A nanobody on a helical surface of glutathione transferase

The surface covered by this nanobody is a helical face of a glutathione transferase from Aculeata, where aliphatic and aromatic side chains lie alongside several charged ones. All structures and binding effects described here are inferred by computation, and none has been measured.

Target sequence: MPLNIHDIRHKIAAFHYEEDEKVKTAKRKAAEETLPFILERLDQQVKENDGYFYDGTLSWADLTFVALLDYLNFMYKSDLIENYENLKLLEKKVLLLPKIKNWIERRPVSEF

Starting nanobody: EVQLVESGGGLVQAGGSLRLSCVASGIPSIFGILAWYRQPPGNERDWVATIILYFTLYADSVKGRFTVSRDNAKNTLYLQMNSLEPEDTATYYCWDRFNGIWGQGTLVTVSS

Modelled complex:
């Protein structure tokens, strides 16, 4: 599992659920200053591992990231990874998994 | 045209159980990324769970109590809700990430 994905969730949730408008704005600004460092590191990790977070192959980390990303974008109200090419390519690969369903159903249970 | 129709909501006492259904039409199967969200009265929608093929991920507030499953023959996604609490009172929505559509929602009311 990517170490920083839950940190991203906490930072976005902190402003999303904030009721005081001034505090919410300040929390969003702080998140916007911090999130690029986290996202750039995740993007580079995917690049270095041939399009996946680990070992050049699809894993639970990739699925967890994409599953959480829908919720993060919903709270952030925009595309969190718009400027991160490798993360966007990973998202697209997971979105297309139904068309390659045989990959999971025909193989023994494994991380790979 | 893709449509999602939720059902199974109702009134239940705290500690009880309900099973929600989301029937998809206009797609050959429900293998895409599908999610359950809920909207408590007077609040924004919150994420409940996501399913990608056989991978599931849950919000902390429902983990261990709620289970997502699917029946491919019926193009139906299920949400089994156990040990219900008054805080689970909400309108529950099915979300299809691939097509960008919501269902109409089904109301769950949990009384003390």

Residues are numbered sequentially along each chain, without an antibody numbering scheme. At the outset, the binder's CDR2 lies on the target stretch from Trp60 to Leu68, CDR1 meets target Leu95, Pro98 and Lys101, and CDR3 reaches target Asp70 and Glu91. The framework also takes part, covering target Tyr71 and Phe74. Each variant is made from the template, meaning the best design so far, and its mutations are discarded unless it becomes the new template.

One would expect the T50L/Y54R variant to bind much more weakly than the template. In CDR2, Thr50 rests against target Ala67, while Tyr54 only grazes target Ile104 and Glu105. The variant cannot be placed reliably on the target. Crowding of the helix by leucine is one possible cause, but its effect cannot be separated from that of the arginine.

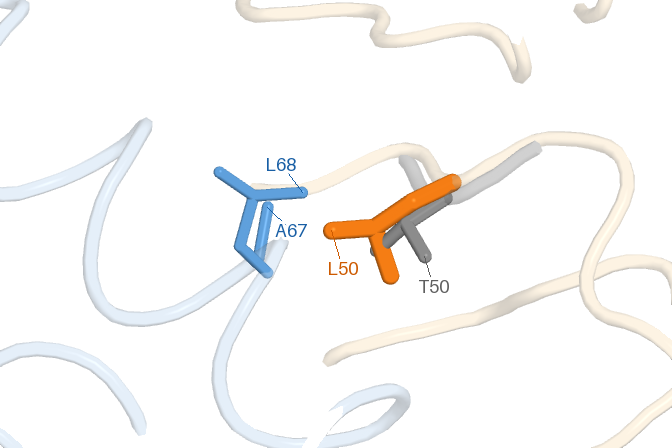
T50L near target Ala67 and Leu68, overlaid on the template's pose, with the old side chain gray, the new one orange and target residues blue. Dashes in these pictures mark polar contacts in a single prediction; a bond that most other predictions lack is treated as absent in the text.

With L57M/R97K, the binder is predicted to grip the target far worse. Its CDR2 Leu57 lies against target Ala67 and Leu68, and its CDR3 Arg97 forms salt bridges with target Asp70 and Glu91. No dependable pose emerges. Lysine keeps the charge but lacks the broad guanidinium group that may be needed to span these carboxylates, although the more flexible methionine could also be responsible.

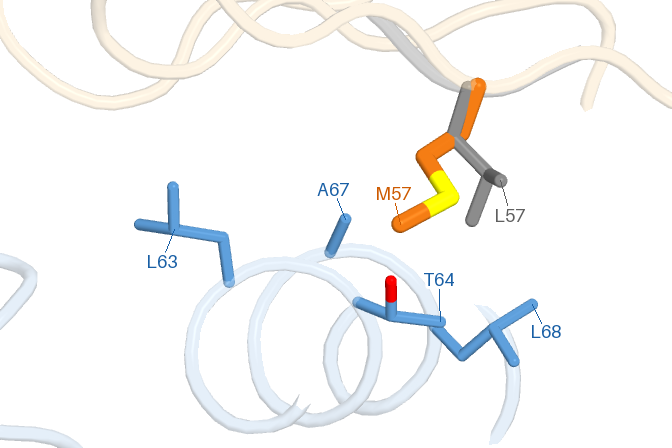
L57M overlaid on the template's pose, beside target Ala67 and Leu68.

Applied to the template, F31R/F55V/F98G is predicted to disfavor binding. In CDR1, Arg31 loses the contacts that phenylalanine makes with target Pro98 and Lys101. In CDR2, Val55 still touches target Trp60 and Leu63 but no longer reaches Thr64 or Ala67, and CDR3 Gly98 gives up a marginal contact with target Leu95. The pose shifts and brings binder Tyr54 onto target Leu63, apparently without making up for the lost nonpolar packing.

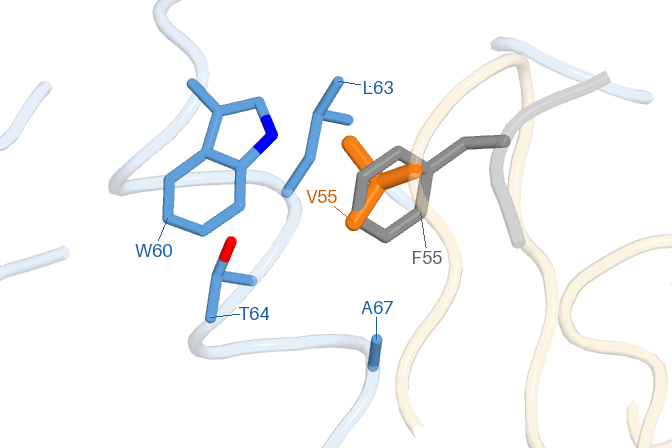
F55V with target Trp60, Leu63, Thr64 and Ala67.

For the P28G/G32L/L57F variant, we would expect binding to be much weaker than the template's. In CDR1, Pro28 has no lasting target contact and Gly32 just brushes target Pro98, while CDR2 Leu57 sits on target Ala67 and Leu68. A looser loop or added bulk at the interface might be to blame, but the complex is too uncertain to tell.

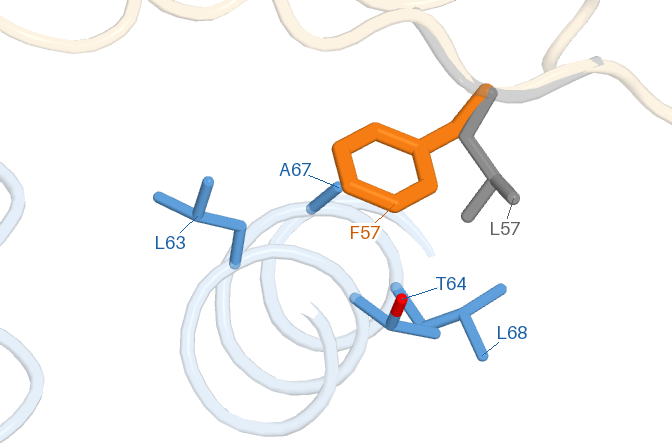
L57F overlaid on the template's pose, near target Ala67 and Leu68.

As a result of G32S/I33L, predicted affinity increases greatly, and this variant becomes the template. Where glycine hardly meets the target, binder Ser32 now hydrogen-bonds to the backbone of target Leu95 and lies against Leu95 and Pro98. Binder Leu33 keeps isoleucine's contact with target Leu95 and extends to Asp70. A small hydroxyl group and a branch set farther from the backbone plausibly let CDR1 fit more closely, though neither mutation is tested alone.

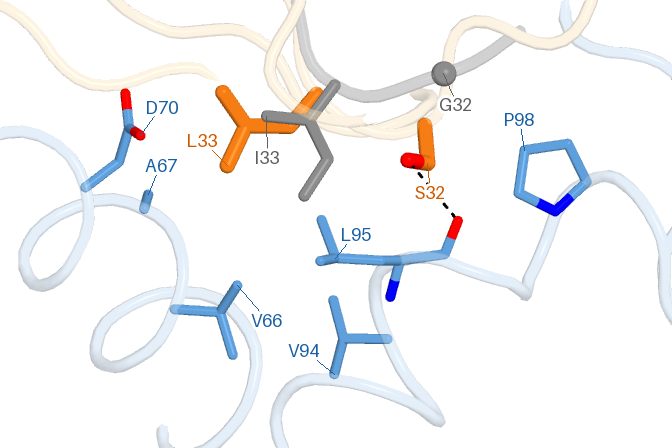
G32S and I33L with target Asp70, Leu95 and Pro98.

One would expect the F55M/R97N variant to bind far less tightly than this template. Binder Phe55 now covers target Leu63 and Thr64, and Arg97 still pairs with target Asp70 and Glu91. Asparagine is short and neutral, so it cannot reproduce those salt bridges, and methionine lacks a flat ring. Either loss could matter, as the variant has no well-defined pose.

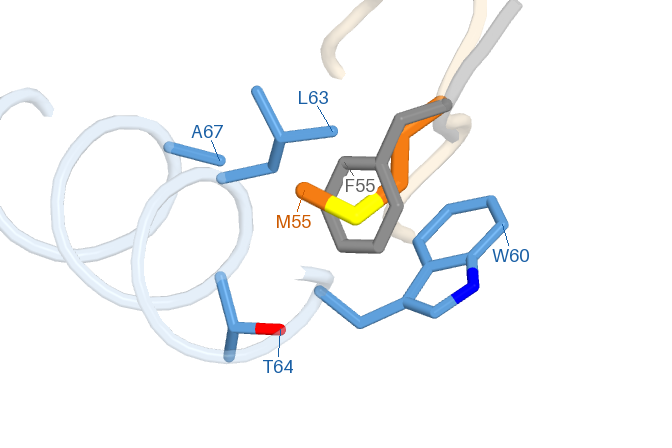
F55M overlaid on the template's pose, near target Leu63 and Thr64.

With L33D/F55I/Y58I, the modelled grip is far worse and the binder's position is unresolved. Aspartate replaces a leucine that touches target Asp70 and Leu95, which could invite repulsion while removing nonpolar contact. The binder also loses the Phe55 ring from target Leu63 and Thr64, whereas its Tyr58 has no stable contact to lose.

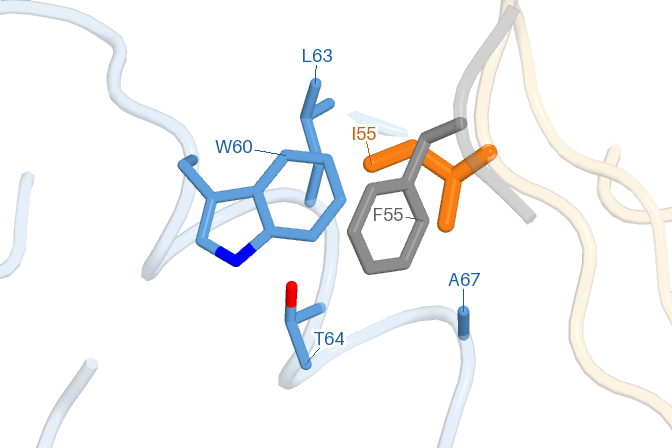
F55I with target Trp60, Leu63, Thr64 and Ala67.

Applied to the template, T50N/L53F/F98P is predicted to favor binding, and all three mutations are carried forward. Binder Asn50 hydrogen-bonds to the backbone of target Ala67, which threonine merely rests against. Binder position 53 leaves target Leu97 and Pro98, and its phenylalanine only skims Leu63. In CDR3, the new proline meets the target's own Pro98, whereas phenylalanine lies on target Leu96.

The pose also shifts. Binder Ser29 gains contact with target Pro98, binder Phe31 reaches target Leu63, and binder Leu33 moves from target Asp70 and Leu95 to Ala67, while the Ser32 hydrogen bond disappears. The benefit may come from the new polar contact, a stiffer CDR3 or the resettling as a whole.

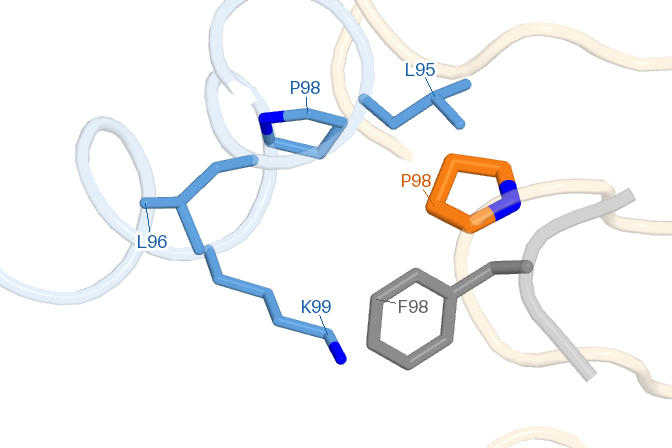
F98P with target Leu95, Leu96, Pro98 and Lys99.

For the S29P/S32G/F55Y variant, we would expect much weaker binding than the new template's. Both binder serines lie against target Pro98, and Phe55 now sits on target Trp60 and Thr64. No trustworthy complex is obtained. Proline and glycine may reshape CDR1, or the tyrosine hydroxyl may be poorly accommodated.

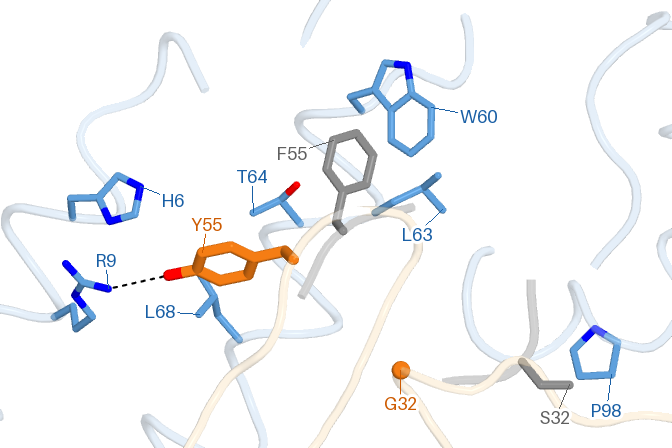
F55Y and S32G with target Trp60, Thr64 and Pro98.

As a result of S29T/A59T, computed affinity falls sharply, and no clear pose remains. Binder Ser29 touches target Pro98, and Ala59 in CDR2 lies against target Tyr71. Both mutations introduce a branch next to the backbone, suggesting that at least one site has little room to spare.

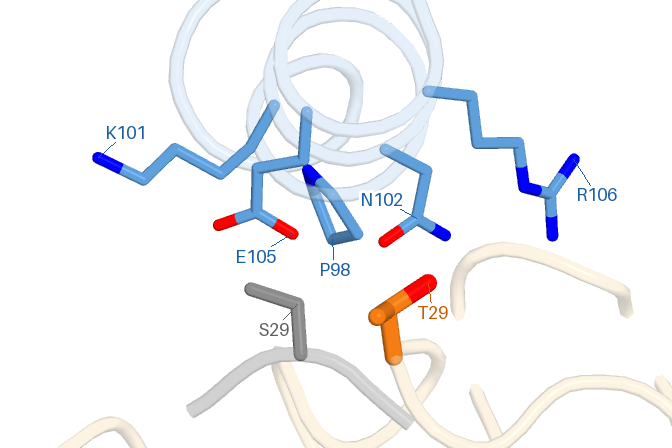
S29T overlaid on the template's pose, near target Pro98, Lys101 and Asn102.

One would expect the L33Y/R97H variant to bind much more weakly than the template. A large ring replaces the binder leucine on target Ala67, and a shorter, mostly neutral histidine replaces the arginine paired with target Asp70 and Glu91. Lost charge pairing is a reasonable inference, but the new contacts cannot be established.

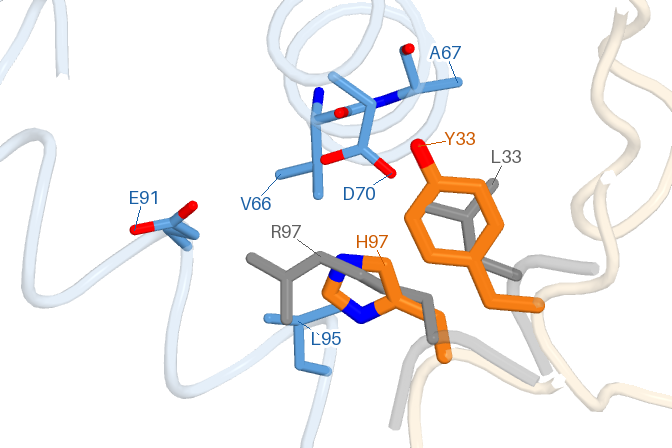
L33Y and R97H overlaid on the template's pose, near target Ala67, Asp70 and Glu91.

With I52V/F53M/A59D, the binder is expected to hold the target far less well. All three sites are in CDR2, where Ile52 presses on target Leu63, Phe53 grazes it and Ala59 meets target Tyr71. Valine may fall short, and aspartate may be costly to bury against a ring, though there is no reliable pose to confirm either idea.

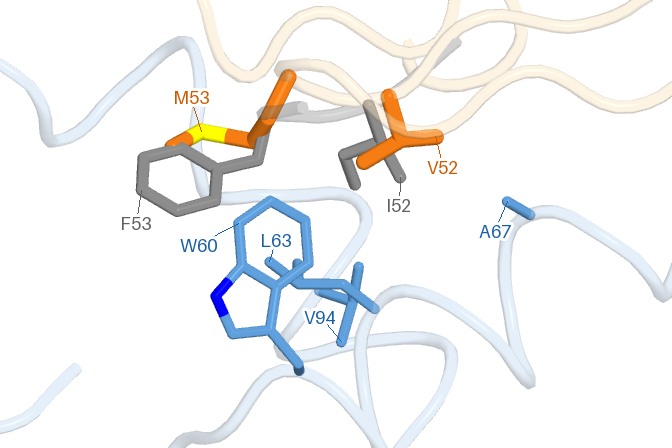
I52V and F53M with target Trp60, Leu63, Ala67 and Val94.

Applied to the template, F31K/L33Y is predicted to disfavor binding strongly. In a shifted pose, binder Tyr33 hydrogen-bonds to target Asp70 and to the backbone of Val66 and Ala67. Binder Lys31, however, loses phenylalanine's packing against target Leu63, Leu97 and Lys101, and binder Ser29, Trp47 and Ile52 also lose contacts. The new hydrogen bonds seem insufficient to offset this, perhaps because polar groups must shed water to form them.

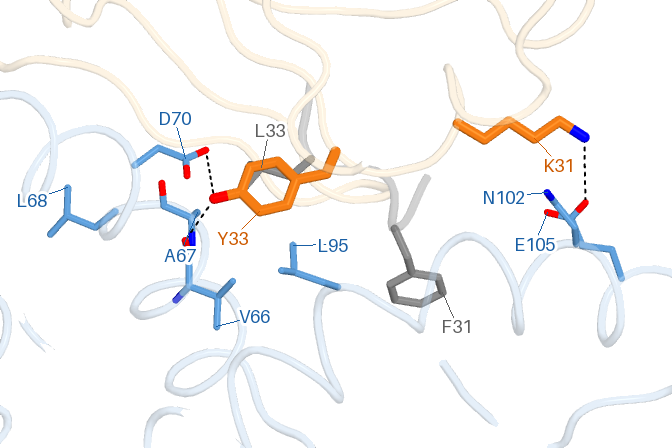
L33Y and F31K with target Val66, Ala67, Asp70 and Leu95.

For the S32D/Y58F/A59G variant, we would expect binding to be far weaker than the template's. Aspartate puts a charge where binder Ser32 meets target Pro98, and glycine removes the methyl group resting on target Tyr71. Binder Tyr58 bonds to target Arg9 through its backbone, which phenylalanine could in principle still do. Suspicion therefore falls on the other mutations, although the pose is undetermined.

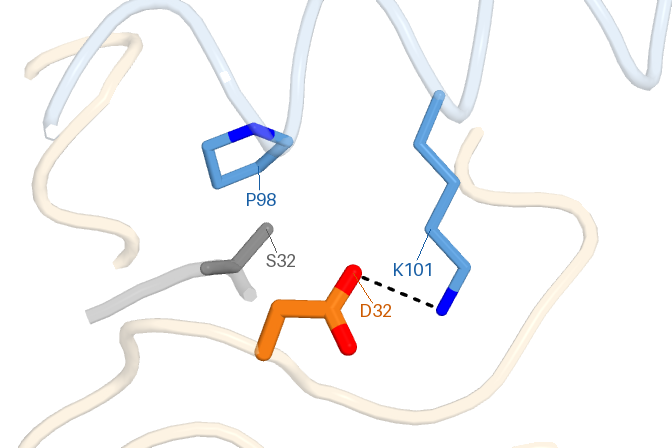
S32D with target Pro98 and Lys101.

As a result of S32L/L33Y, predicted affinity drops steeply. These adjacent CDR1 residues face target Pro98 and Ala67 respectively, and both become larger. The variant finds no convincing placement, possibly because the bulkier loop can no longer settle against the helices.

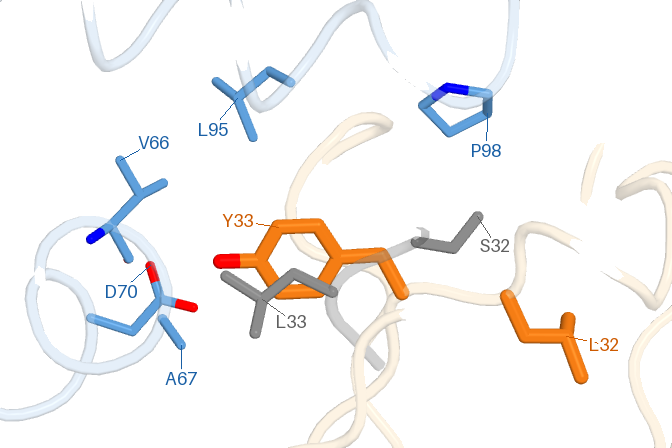
S32L and L33Y with target Ala67, Asp70, Leu95 and Pro98.

One would expect the L57F/R97F variant to bind far more weakly than the template. The binder adopts a different pose, with Phe97 against target Ile5, His6, Thr64 and Leu68, and position 57 moved from target Leu68 to Trp60 and Leu63. The salt bridges to target Asp70 and Glu91 are gone, and the relocation suggests that they help to orient the nanobody.

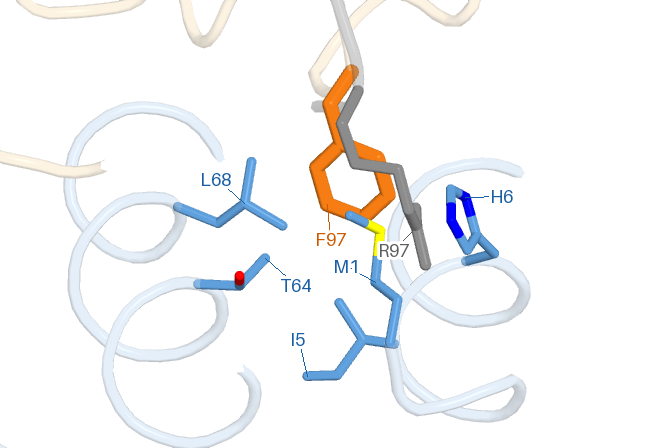
R97F near target Ile5, His6, Thr64 and Leu68, with the template overlaid on the variant's pose.

With S29Y/N50S, the predicted grip is much poorer. Binder Tyr29 lies on target Lys99 and Asn102 instead of Pro98, and Ser50 scarcely reaches target Ala67, losing asparagine's hydrogen bond. A salt bridge appears between binder Glu44 and target Lys77, but binder Phe31, Trp47 and Ala59 part from target Leu63, Phe74 and Tyr71 respectively. These scattered losses appear to outweigh the gains.

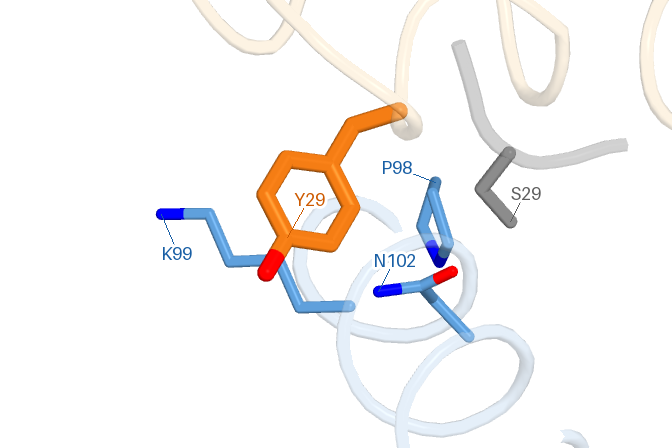
S29Y near target Pro98, Lys99 and Asn102, with the template overlaid on the variant's pose.

Applied to the template, L33I/L57I/R97F is computed to disfavor binding heavily, leaving no credible pose. The isoleucines alter the shapes presented to target Ala67 and Leu68, and phenylalanine offers no charge to target Asp70 and Glu91. The latter is the more drastic chemical change, but its share is not isolated.

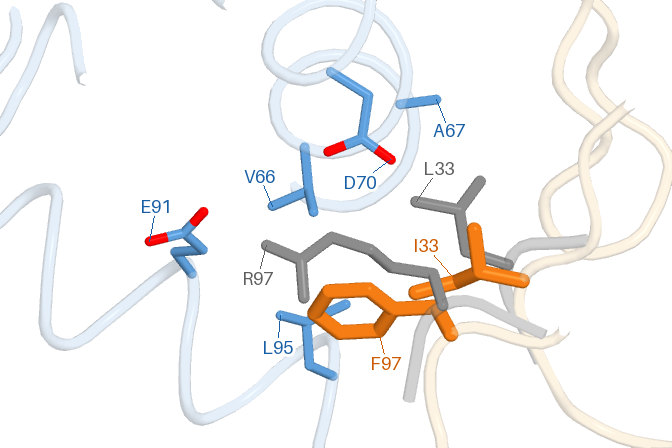
R97F and L33I overlaid on the template's pose, near target Ala67, Asp70 and Glu91.

For the S32G/L57G/N99T variant, we would expect much weaker binding than the template's. The glycines give up contact with target Pro98 and Leu68, and CDR3 Thr99 loses a faint contact with target Lys99. As the pose shifts, binder Phe31 also leaves target Leu63 and Leu97, suggesting that removing side chains can unseat residues elsewhere.

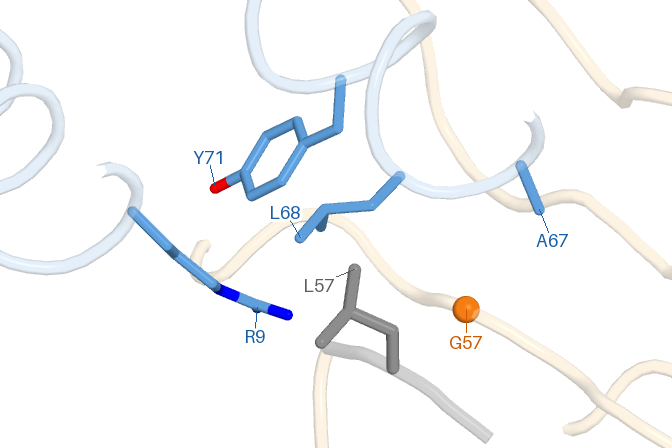
L57G with target Arg9, Ala67, Leu68 and Tyr71.

The best design overall carries G32S/I33L/T50N/L53F/F98P. It is predicted to bind far better than the starting nanobody, and its interface is modelled with confidence.

Final sequence: EVQLVESGGGLVQAGGSLRLSCVASGIPSIFSLLAWYRQPPGNERDWVANIIFYFTLYADSVKGRFTVSRDNAKNTLYLQMNSLEPEDTATYYCWDRPNGIWGQGTLVTVSS

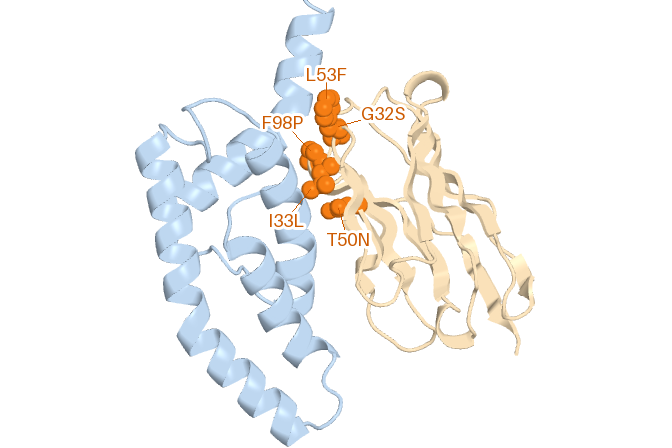
The final complex, with the target pale blue, the binder pale orange and side chains that differ from the start as orange spheres.

On this target, the predictions favor nonpolar coverage of the helices combined with well-placed polar groups. Binder Phe31 and Ile52 cover target Leu63, binder Phe55 lies on target Trp60 and Thor64, and binder Leu33 and Leu57 meet target Ala67 and Leu68. Framework Trp47 covers target Tyr71 and Phe74. The polar links run from binder Arg97 to target Asp70 and Glu91, from binder Asn50 to the backbone of target Ala67, and from framework Asp60 to target Arg9, though neither framework residue is varied. Compact side chains suit the remaining contacts, with binder Ser29, Ser32 and Pro98 around target Pro98, and binder Ala59 against target Tyr71.

The predictions argue against replacing the binder's Arg97, Phe55 or Leu57, placing charge at its positions 31 to 33, or enlarging its Ser29, Ser32, Leu33 or Ala59. Because every variant combines mutations, these preferences are inferred from recurring patterns. They also favor preserving existing packing over gaining a hydrogen bond or salt bridge at its expense.